How can a small protein hold on to a surface where greasy side chains, charged groups and exposed backbone lie side by side? Covering nonpolar atoms is generally favorable, but a polar group that gives up its water needs a well-placed partner in return. This site on the bacterial N-acetyltransferase GCN5 poses that problem for an 87-residue minibinder. Every structure and binding outcome here is a prediction from a modeled interface, not a measurement.

Target sequence: MTESSFTIRPATPADAGAIRDLTRAAYAKWIPVIGREPKPMAADYDQAVRAHPIDLLFVGGRLAALVEMIDEGEHWLIENLAVHPDFQGQGFGRRMLAHAEYRAAEANMVEMRLYTNKLFAENIRFYLAHGYGIDREEPYKGGFITHMSKVIGL

Starting binder: MKYLLFYSKNGKYQIFVDENGRFFLFEQRKKELKEITKKEAEKLLEENDFEFFDLSDLDNEDFDSILEVEIPHKGKKRKIKVPLKKR

Predicted starting complex, target first:
């Protein structure tokens, strides 16, 4: 009786507002860290939901987590992985990451990639702890972006 | 199945263990996984700054355990419980 019940489904255009709201709630903590809104907070999710797969995780009818994936040919990119603050610390980030990797494997992809601000140390630790490594860092808007990747199926 | 056991803080290396207690090294730059000996793993742990991943945190429905593996890390011998897969 200790494991949460959840469902996962693909997003539709009707979900764009909820995706935006969850993303803004999840990323707000980083504003004081970098002195601006992180890129995902200002993204156009009406466009994104039509352009890319976004999968949504619900707990008791509430949107708890999401993952936005982009097929870049030889790899999939995790564009946005967000967990609503009310649902953090319960393993939903891990579940959405595993879901994205499973979908990529079904599509015969062998590599997952992402990038995140170097100062988002919690995010970097999360990916390191799930088998991602650091490929490179690049200058971006007065700071750095850390590029990470994982070979699927190790 | 291989389980992540240690990962370097610089993101360059991961050490995995399988159900038979064999160790593997993934080198991020080479994108290459290879089996290594326990002594090789110990040397890597001594020479690099690694974090330990406690396998007991794995979300496994029917996890009774257990292959116990001991390896020195940060002045301690870590005992590691490798989850057995359901058949």
């Amino acid at each position: 009786m200790t494991e949460s019940s959840f469902t996962i489904r693909p997003a539709t255009p009707a979900d764009a507002g909820a995706i935006r709201d969850l993303t803004r709630a999840a990323y707000a903590k980083w504003i004081p860290v970098i002195g601006r809104e992180p890129k995902p907070m200002a993204a156009d999710y009406d466009q994104a939901v039509r352009a890319h797969p976004i999968d949504l995780l619900f707990v008791g009818g509430r949107l708890a987590a999401l993952v936005e994936m982009i097929d870049e040919g030889e790899h999939w990119l995790i564009e946005n992985l967000a967990v609503h603050p009310d649902f953090q610390g319960q393993g939903f980030g891990r579940r959405m990451l595993a879901h994205a990797e499973y979908r990529a494997a079904e599509a015969n992809m062998v590599e997952m990639r992402l990038y995140t601000n170097k100062l988002f140390a919690e995010n970097i630790r999360f990916y390191l702890a799930h088998g991602y490594g650091i490929d490179r860092e690049e200058p971006y808007k007065g700071g750095f972006i850390t590029h990470m990747s994982k070979v699927i199926g190790l | 199945m291989k389980y992540l056991l240690f990962y370097s803080k610089n993101g360059k290396y991961q050490i995995f263990v399988d159900e038979n207690g064999r160790f593997f090294l993934f080198e991020q730059r080479k994108k290459e996984l290879k089996e290594i000996t326990k002594k090789e793993a110990e040397k890597l742990l001594e020479e690099n700054d690694f974090e330990f991943f406690d396998l007991s945190d794995l979300d496994n429905e029917d996890f009774d355990s257990i292959l116990e593996v001991e390896i020195p890390h940060k002045g301690k011998k870590r005992k590691i419980k490798v989850p057995l897969k359901k058949r």

Each mutant carries one replacement in the binder and is compared with the best design so far, from which it is made.

Problem: The binder's loop residue Asp59 forms a salt bridge with target Arg94. Would D59F hurt the binder's grip?

Solution: No, binding is predicted to hold steady. Phe59 makes no lasting contact with the target, which suggests that the salt bridge contributes little. The starting design stays in place.

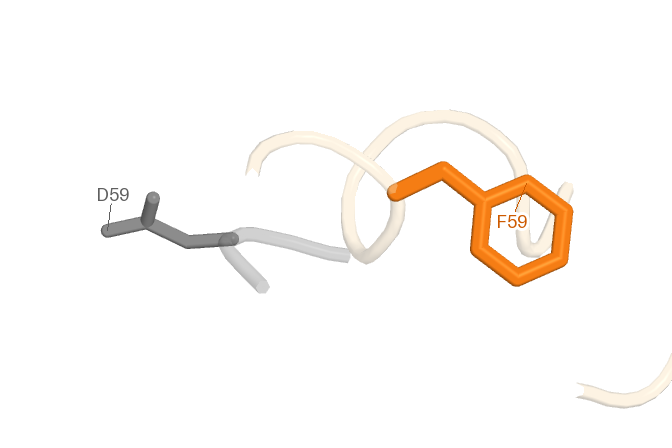
D59F, with the old side chain gray and the new one orange; target residues, blue in close-ups, are too distant to appear here. Throughout, dashed lines are the polar contacts of just the one model drawn; only those that persist from model to model count as bonds in the text.

Problem: Gly11, in a binder loop, makes a backbone-to-backbone hydrogen bond with target Ile134. Is G11D a gain, a loss or neutral for binding?

Solution: A large predicted loss, and the replacement is dropped. The mutant has no reliable modeled placement on the target. A side chain here may crowd the two backbones or disfavor a loop shape that glycine adopts easily.

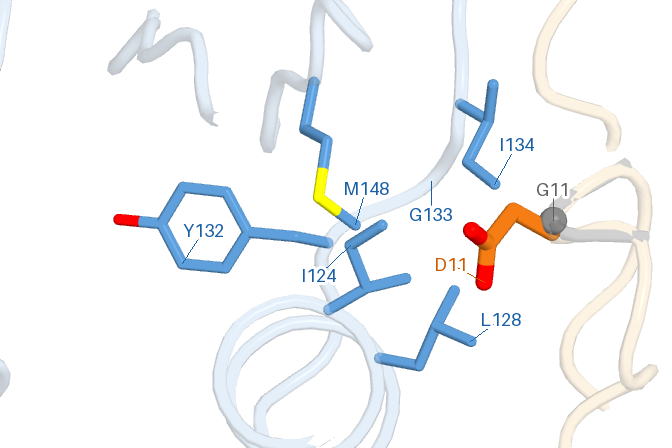
G11D, shown with target residues including Leu128, Gly133 and Ile134.

Problem: The binder's loop residue Gln28 rests against target Gly133 and hydrogen-bonds to Asp135 and to both the side chain and backbone of Ser149. What happens to binding with Q28L?

Solution: Predicted binding decreases sharply, so Gln28 stays. No convincing bound arrangement emerges. Leucine's side chain cannot form hydrogen bonds, and it probably leaves this polar patch without a partner.

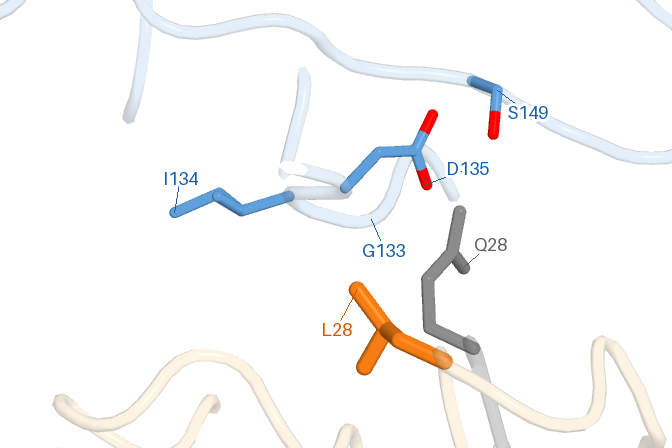
Q28L beside target Gly133, Ile134, Asp135 and Ser149.

Problem: Asn10, in a binder loop, only grazes target Ile134. Does N10D affect binding?

Solution: It doesn't appear to in the prediction, and it is not kept. Asp10 grazes Ile134 in the same way. Aspartate is close to asparagine in size and shape, and its negative charge seems tolerated.

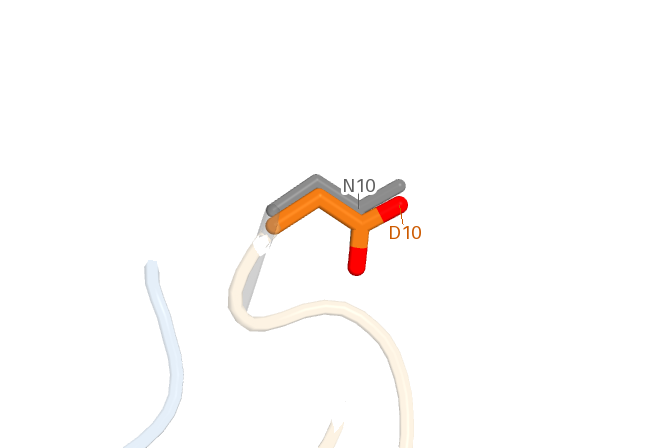
N10D, with no target residue near enough to draw.

Problem: Phe52, on the binder's fifth strand, has no consistent contact with the target. Should you expect F52E to boost binding?

Solution: Yes, a boost is predicted, and F52E is carried forward. Glu52 has no consistent contact either, so the interface does not explain the gain. A charged side chain may simply suit this part of the binder better than an aromatic ring.

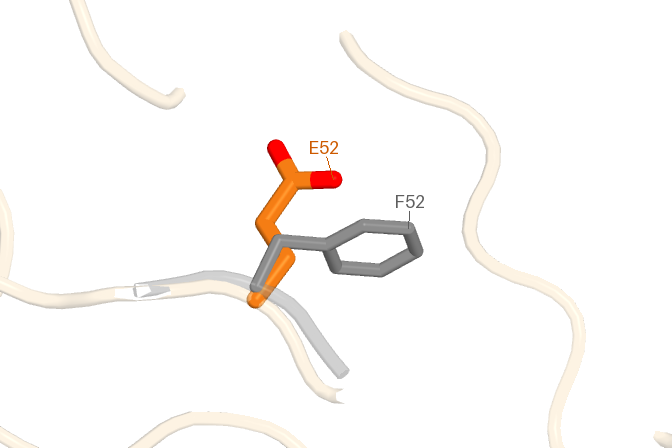
F52E, with no target residue near enough to draw.

Problem: Gln14, on the binder's second strand, lies against target Gly131 and hydrogen-bonds to its backbone. Is the effect of Q14L on affinity positive, negative or null?

Solution: Strongly negative, as computed, so Gln14 is retained. The mutant cannot be placed on the target with confidence. Glycine offers only backbone, and an amide that can bond to it likely fits better than a hydrocarbon.

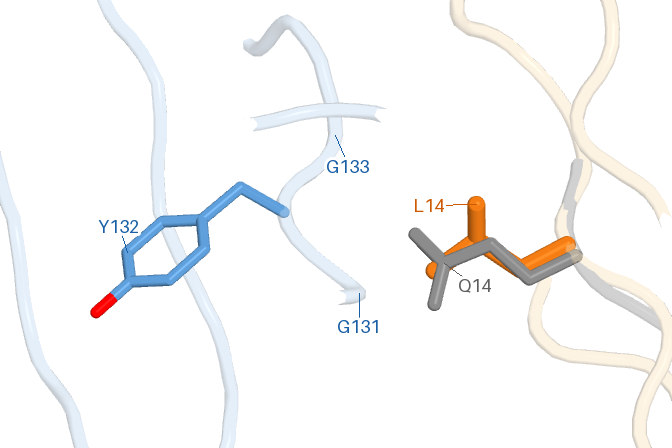
Q14L with target Gly131, Tyr132 and Gly133.

Problem: The binder's loop residue Phe53 brushes target Ala129. Would F53V hurt the binder's grip?

Solution: No, it is predicted to improve it, and F53V joins F52E in the best design so far. Val53 still only brushes Ala129, while binder Phe16 loses its packing against target Leu154. These contacts do not account for the improvement.

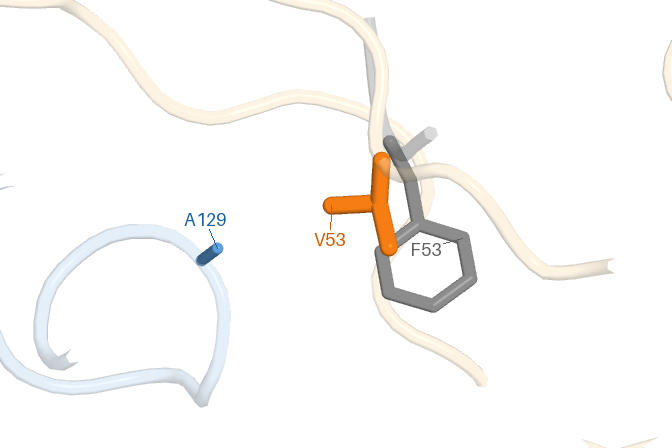
F53V next to target Ala129.

Problem: Leu4, on the binder's first strand, now lightly touches the target from Leu128 through Gly131. Label L4T as gain, loss or neutral for binding.

Solution: A large predicted loss, so Leu4 remains. The modeled complex is too uncertain to show new contacts. Such light contact hardly explains the drop; leucine may instead support the binder's own fold in a way that smaller, polar threonine cannot.

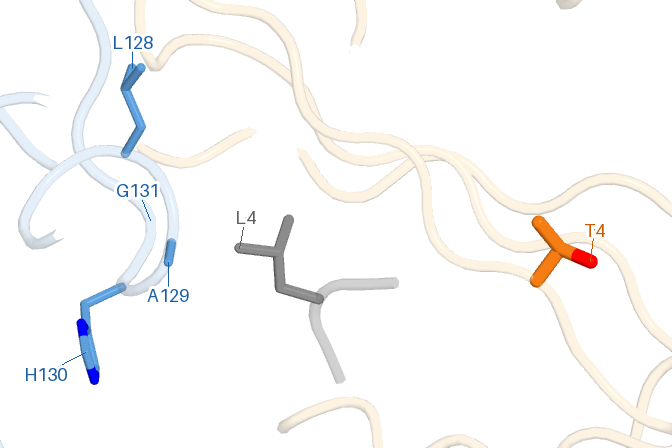
L4T with target Leu128, Ala129, His130 and Gly131.

Problem: Tyr7, also on the binder's first strand, sits against Leu128 and Ala129 of a target helix. What happens to binding with Y7H?

Solution: Predicted binding stays put, and Tyr7 is kept. His7 still leans on Leu128 but no longer on Ala129, suggesting that a smaller ring covers enough of this nonpolar patch.

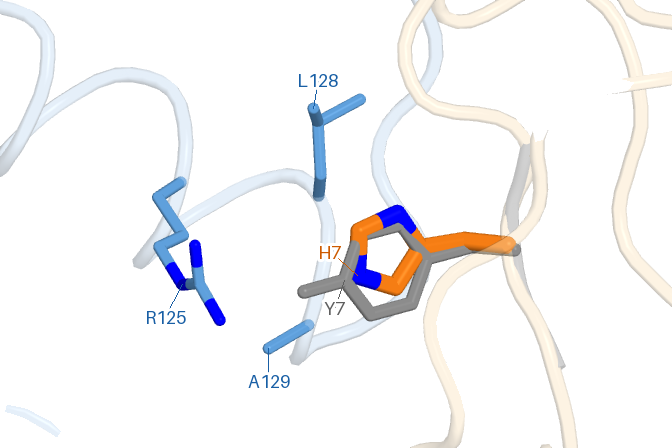
Y7H beside target Arg125, Leu128 and Ala129.

Problem: Binder Gly11 pairs its backbone with that of target Ile134. Does G11Y affect binding?

Solution: It seems to: modeled binding weakens greatly, and the mutant is set aside. The binder sits differently, with Tyr11 against target Asp135, Arg136 and Glu137 and hydrogen-bonded to Glu137. The ring probably cannot fit the original arrangement, and its new contacts do not compensate.

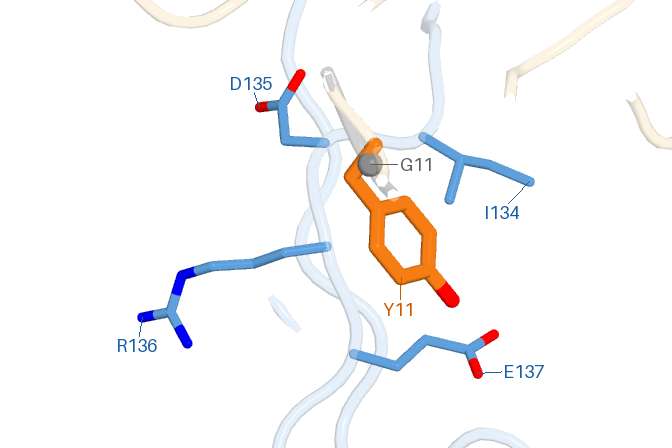
G11Y with target Ile134, Asp135, Arg136 and Glu137.

Problem: Binder Asn10 makes only glancing contact with target Ile134. Should you expect N10K to boost binding?

Solution: No, expect a steep decline; Asn10 stays. Lys10 makes the same glancing contact, so the contacts offer no explanation. Since aspartate is tolerated, lysine's length or positive charge may suit this loop poorly.

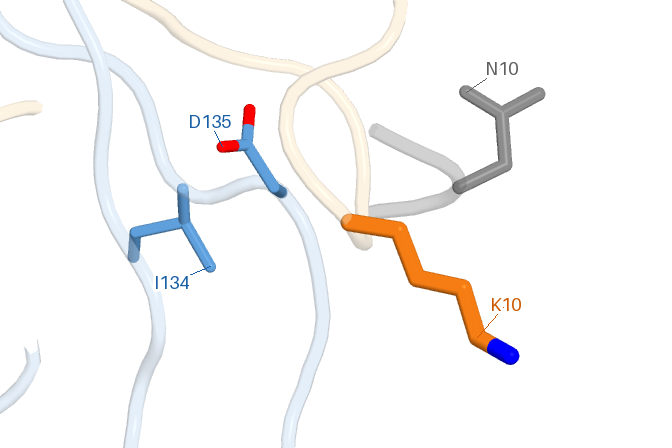
N10K near target Ile134 and Asp135.

Problem: N10W puts a bulky aromatic ring at that same loop position, where asparagine skims target Ile134. Is its effect on affinity positive, negative or null?

Solution: Negative in the prediction, and it is not adopted. Trp10 presses against Ile134 and forms a backbone hydrogen bond with it, while binder Gly11 loses its own. Binder Gln28 gains a bond to the backbone of target Gly133, and binder Lys31 gains packing against target Val151. The loop may pay more to rearrange than these contacts return.

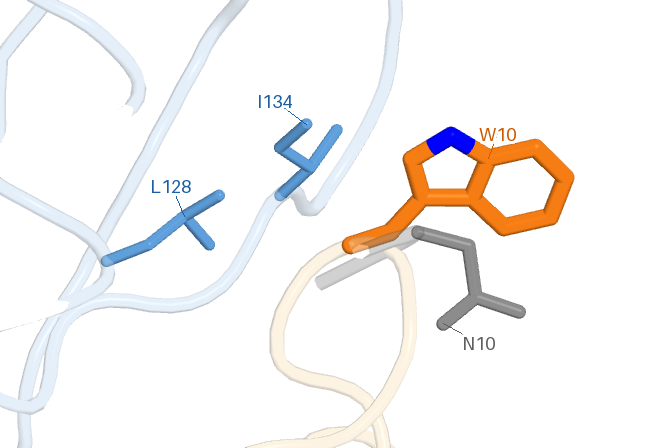
N10W with target Leu128 and Ile134.

Problem: Phe16, on the binder's second strand, has no stable target contact in the best design so far. Would F16Y hurt the binder's grip?

Solution: No, predicted binding improves, and F16Y is carried forward. Tyr16 just reaches target Gly131. Its added hydroxyl may suit the polar backbone nearby, although no hydrogen bond to the target appears.

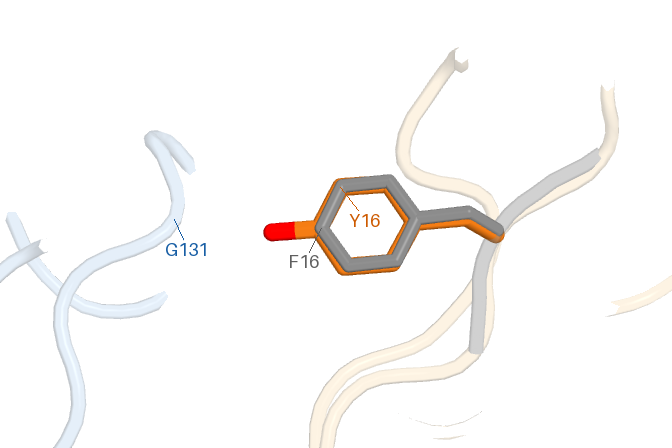
F16Y beside target Gly131.

Problem: G11V places a branched side chain where the binder's glycine bonds to the backbone of target Ile134. Is it a gain, a loss or neutral?

Solution: A large predicted loss, so Gly11 remains. No trustworthy bound position is found. With charged, aromatic and aliphatic replacements all faring badly, the likely requirement is glycine's small size or backbone freedom.

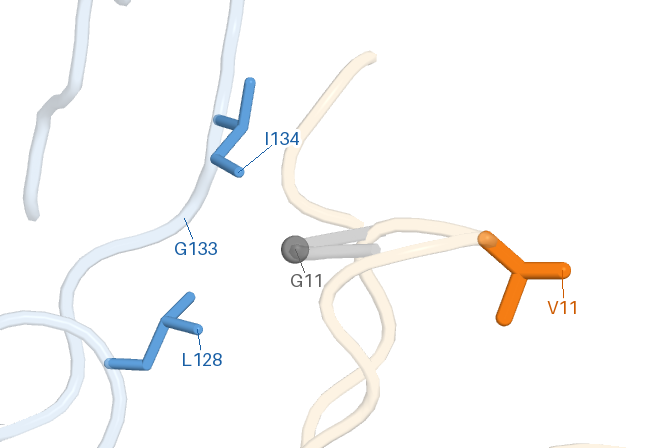
G11V with target Leu128, Gly133 and Ile134.

Problem: Binder Gln28 lies over target Gly133 and bonds to Asp135 and Ser149. What happens to binding with Q28N, which shortens it by one carbon?

Solution: Predicted binding decreases, and Gln28 is kept. Asn28 retains the Gly133 and Asp135 contacts and adds a bond to the backbone of target Ile134, but loses its bonds to Ser149. Taken with the larger loss for leucine, this suggests that both the amide and its reach matter.

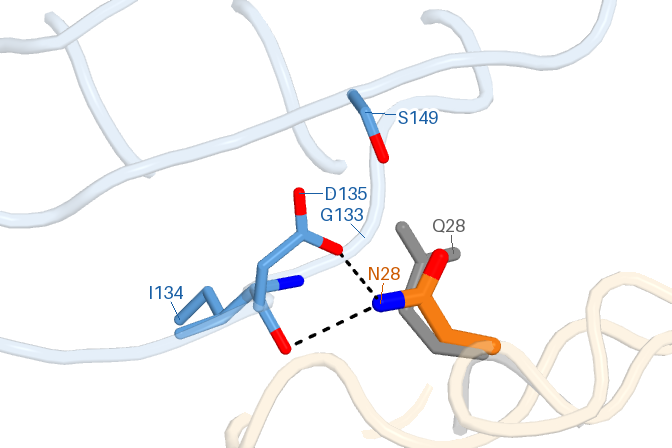
Q28N beside target Gly133, Ile134, Asp135 and Ser149.

The best design overall combines F52E, F53V and F16Y. Its interface is confidently modeled, and its predicted binding is far better than that of the starting design.

Final binder: MKYLLFYSKNGKYQIYVDENGRFFLFEQRKKELKEITKKEAEKLLEENDFEEVDLSDLDNEDFDSILEVEIPHKGKKRKIKVPLKKR

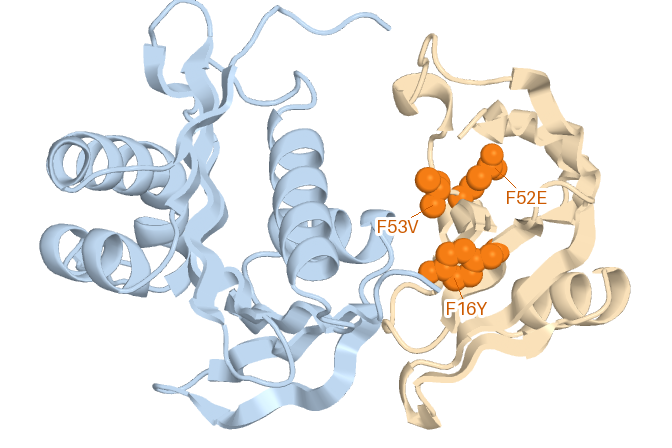
The whole final complex, with the target pale blue, the binder pale orange and the side chains that differ from the start as orange spheres.

The predictions favor a binder that meets this target's backbone and polar groups precisely. That means glycine at binder position 11 to pair with target Ile134, glutamine at 14 for the backbone of Gly131, and glutamine at 28 to span Asp135 and Ser149. A ring at 7, tyrosine or histidine, covers target Leu128. In the final model, binder Lys31 forms salt bridges with target Glu111 and Asp135, binder Phe26 covers target Val151 and Leu154, and binder Leu33 also meets Leu154, though no mutant tests these three positions.

Where contact is faint or absent, the predictions favor Glu52, Val53 and Tyr16 over phenylalanine in the binder, leucine over threonine at 4, and asparagine or aspartate at 10. They argue against adding a side chain at 11, putting leucine in place of either interface glutamine, shortening Gln28, or placing lysine or tryptophan at 10.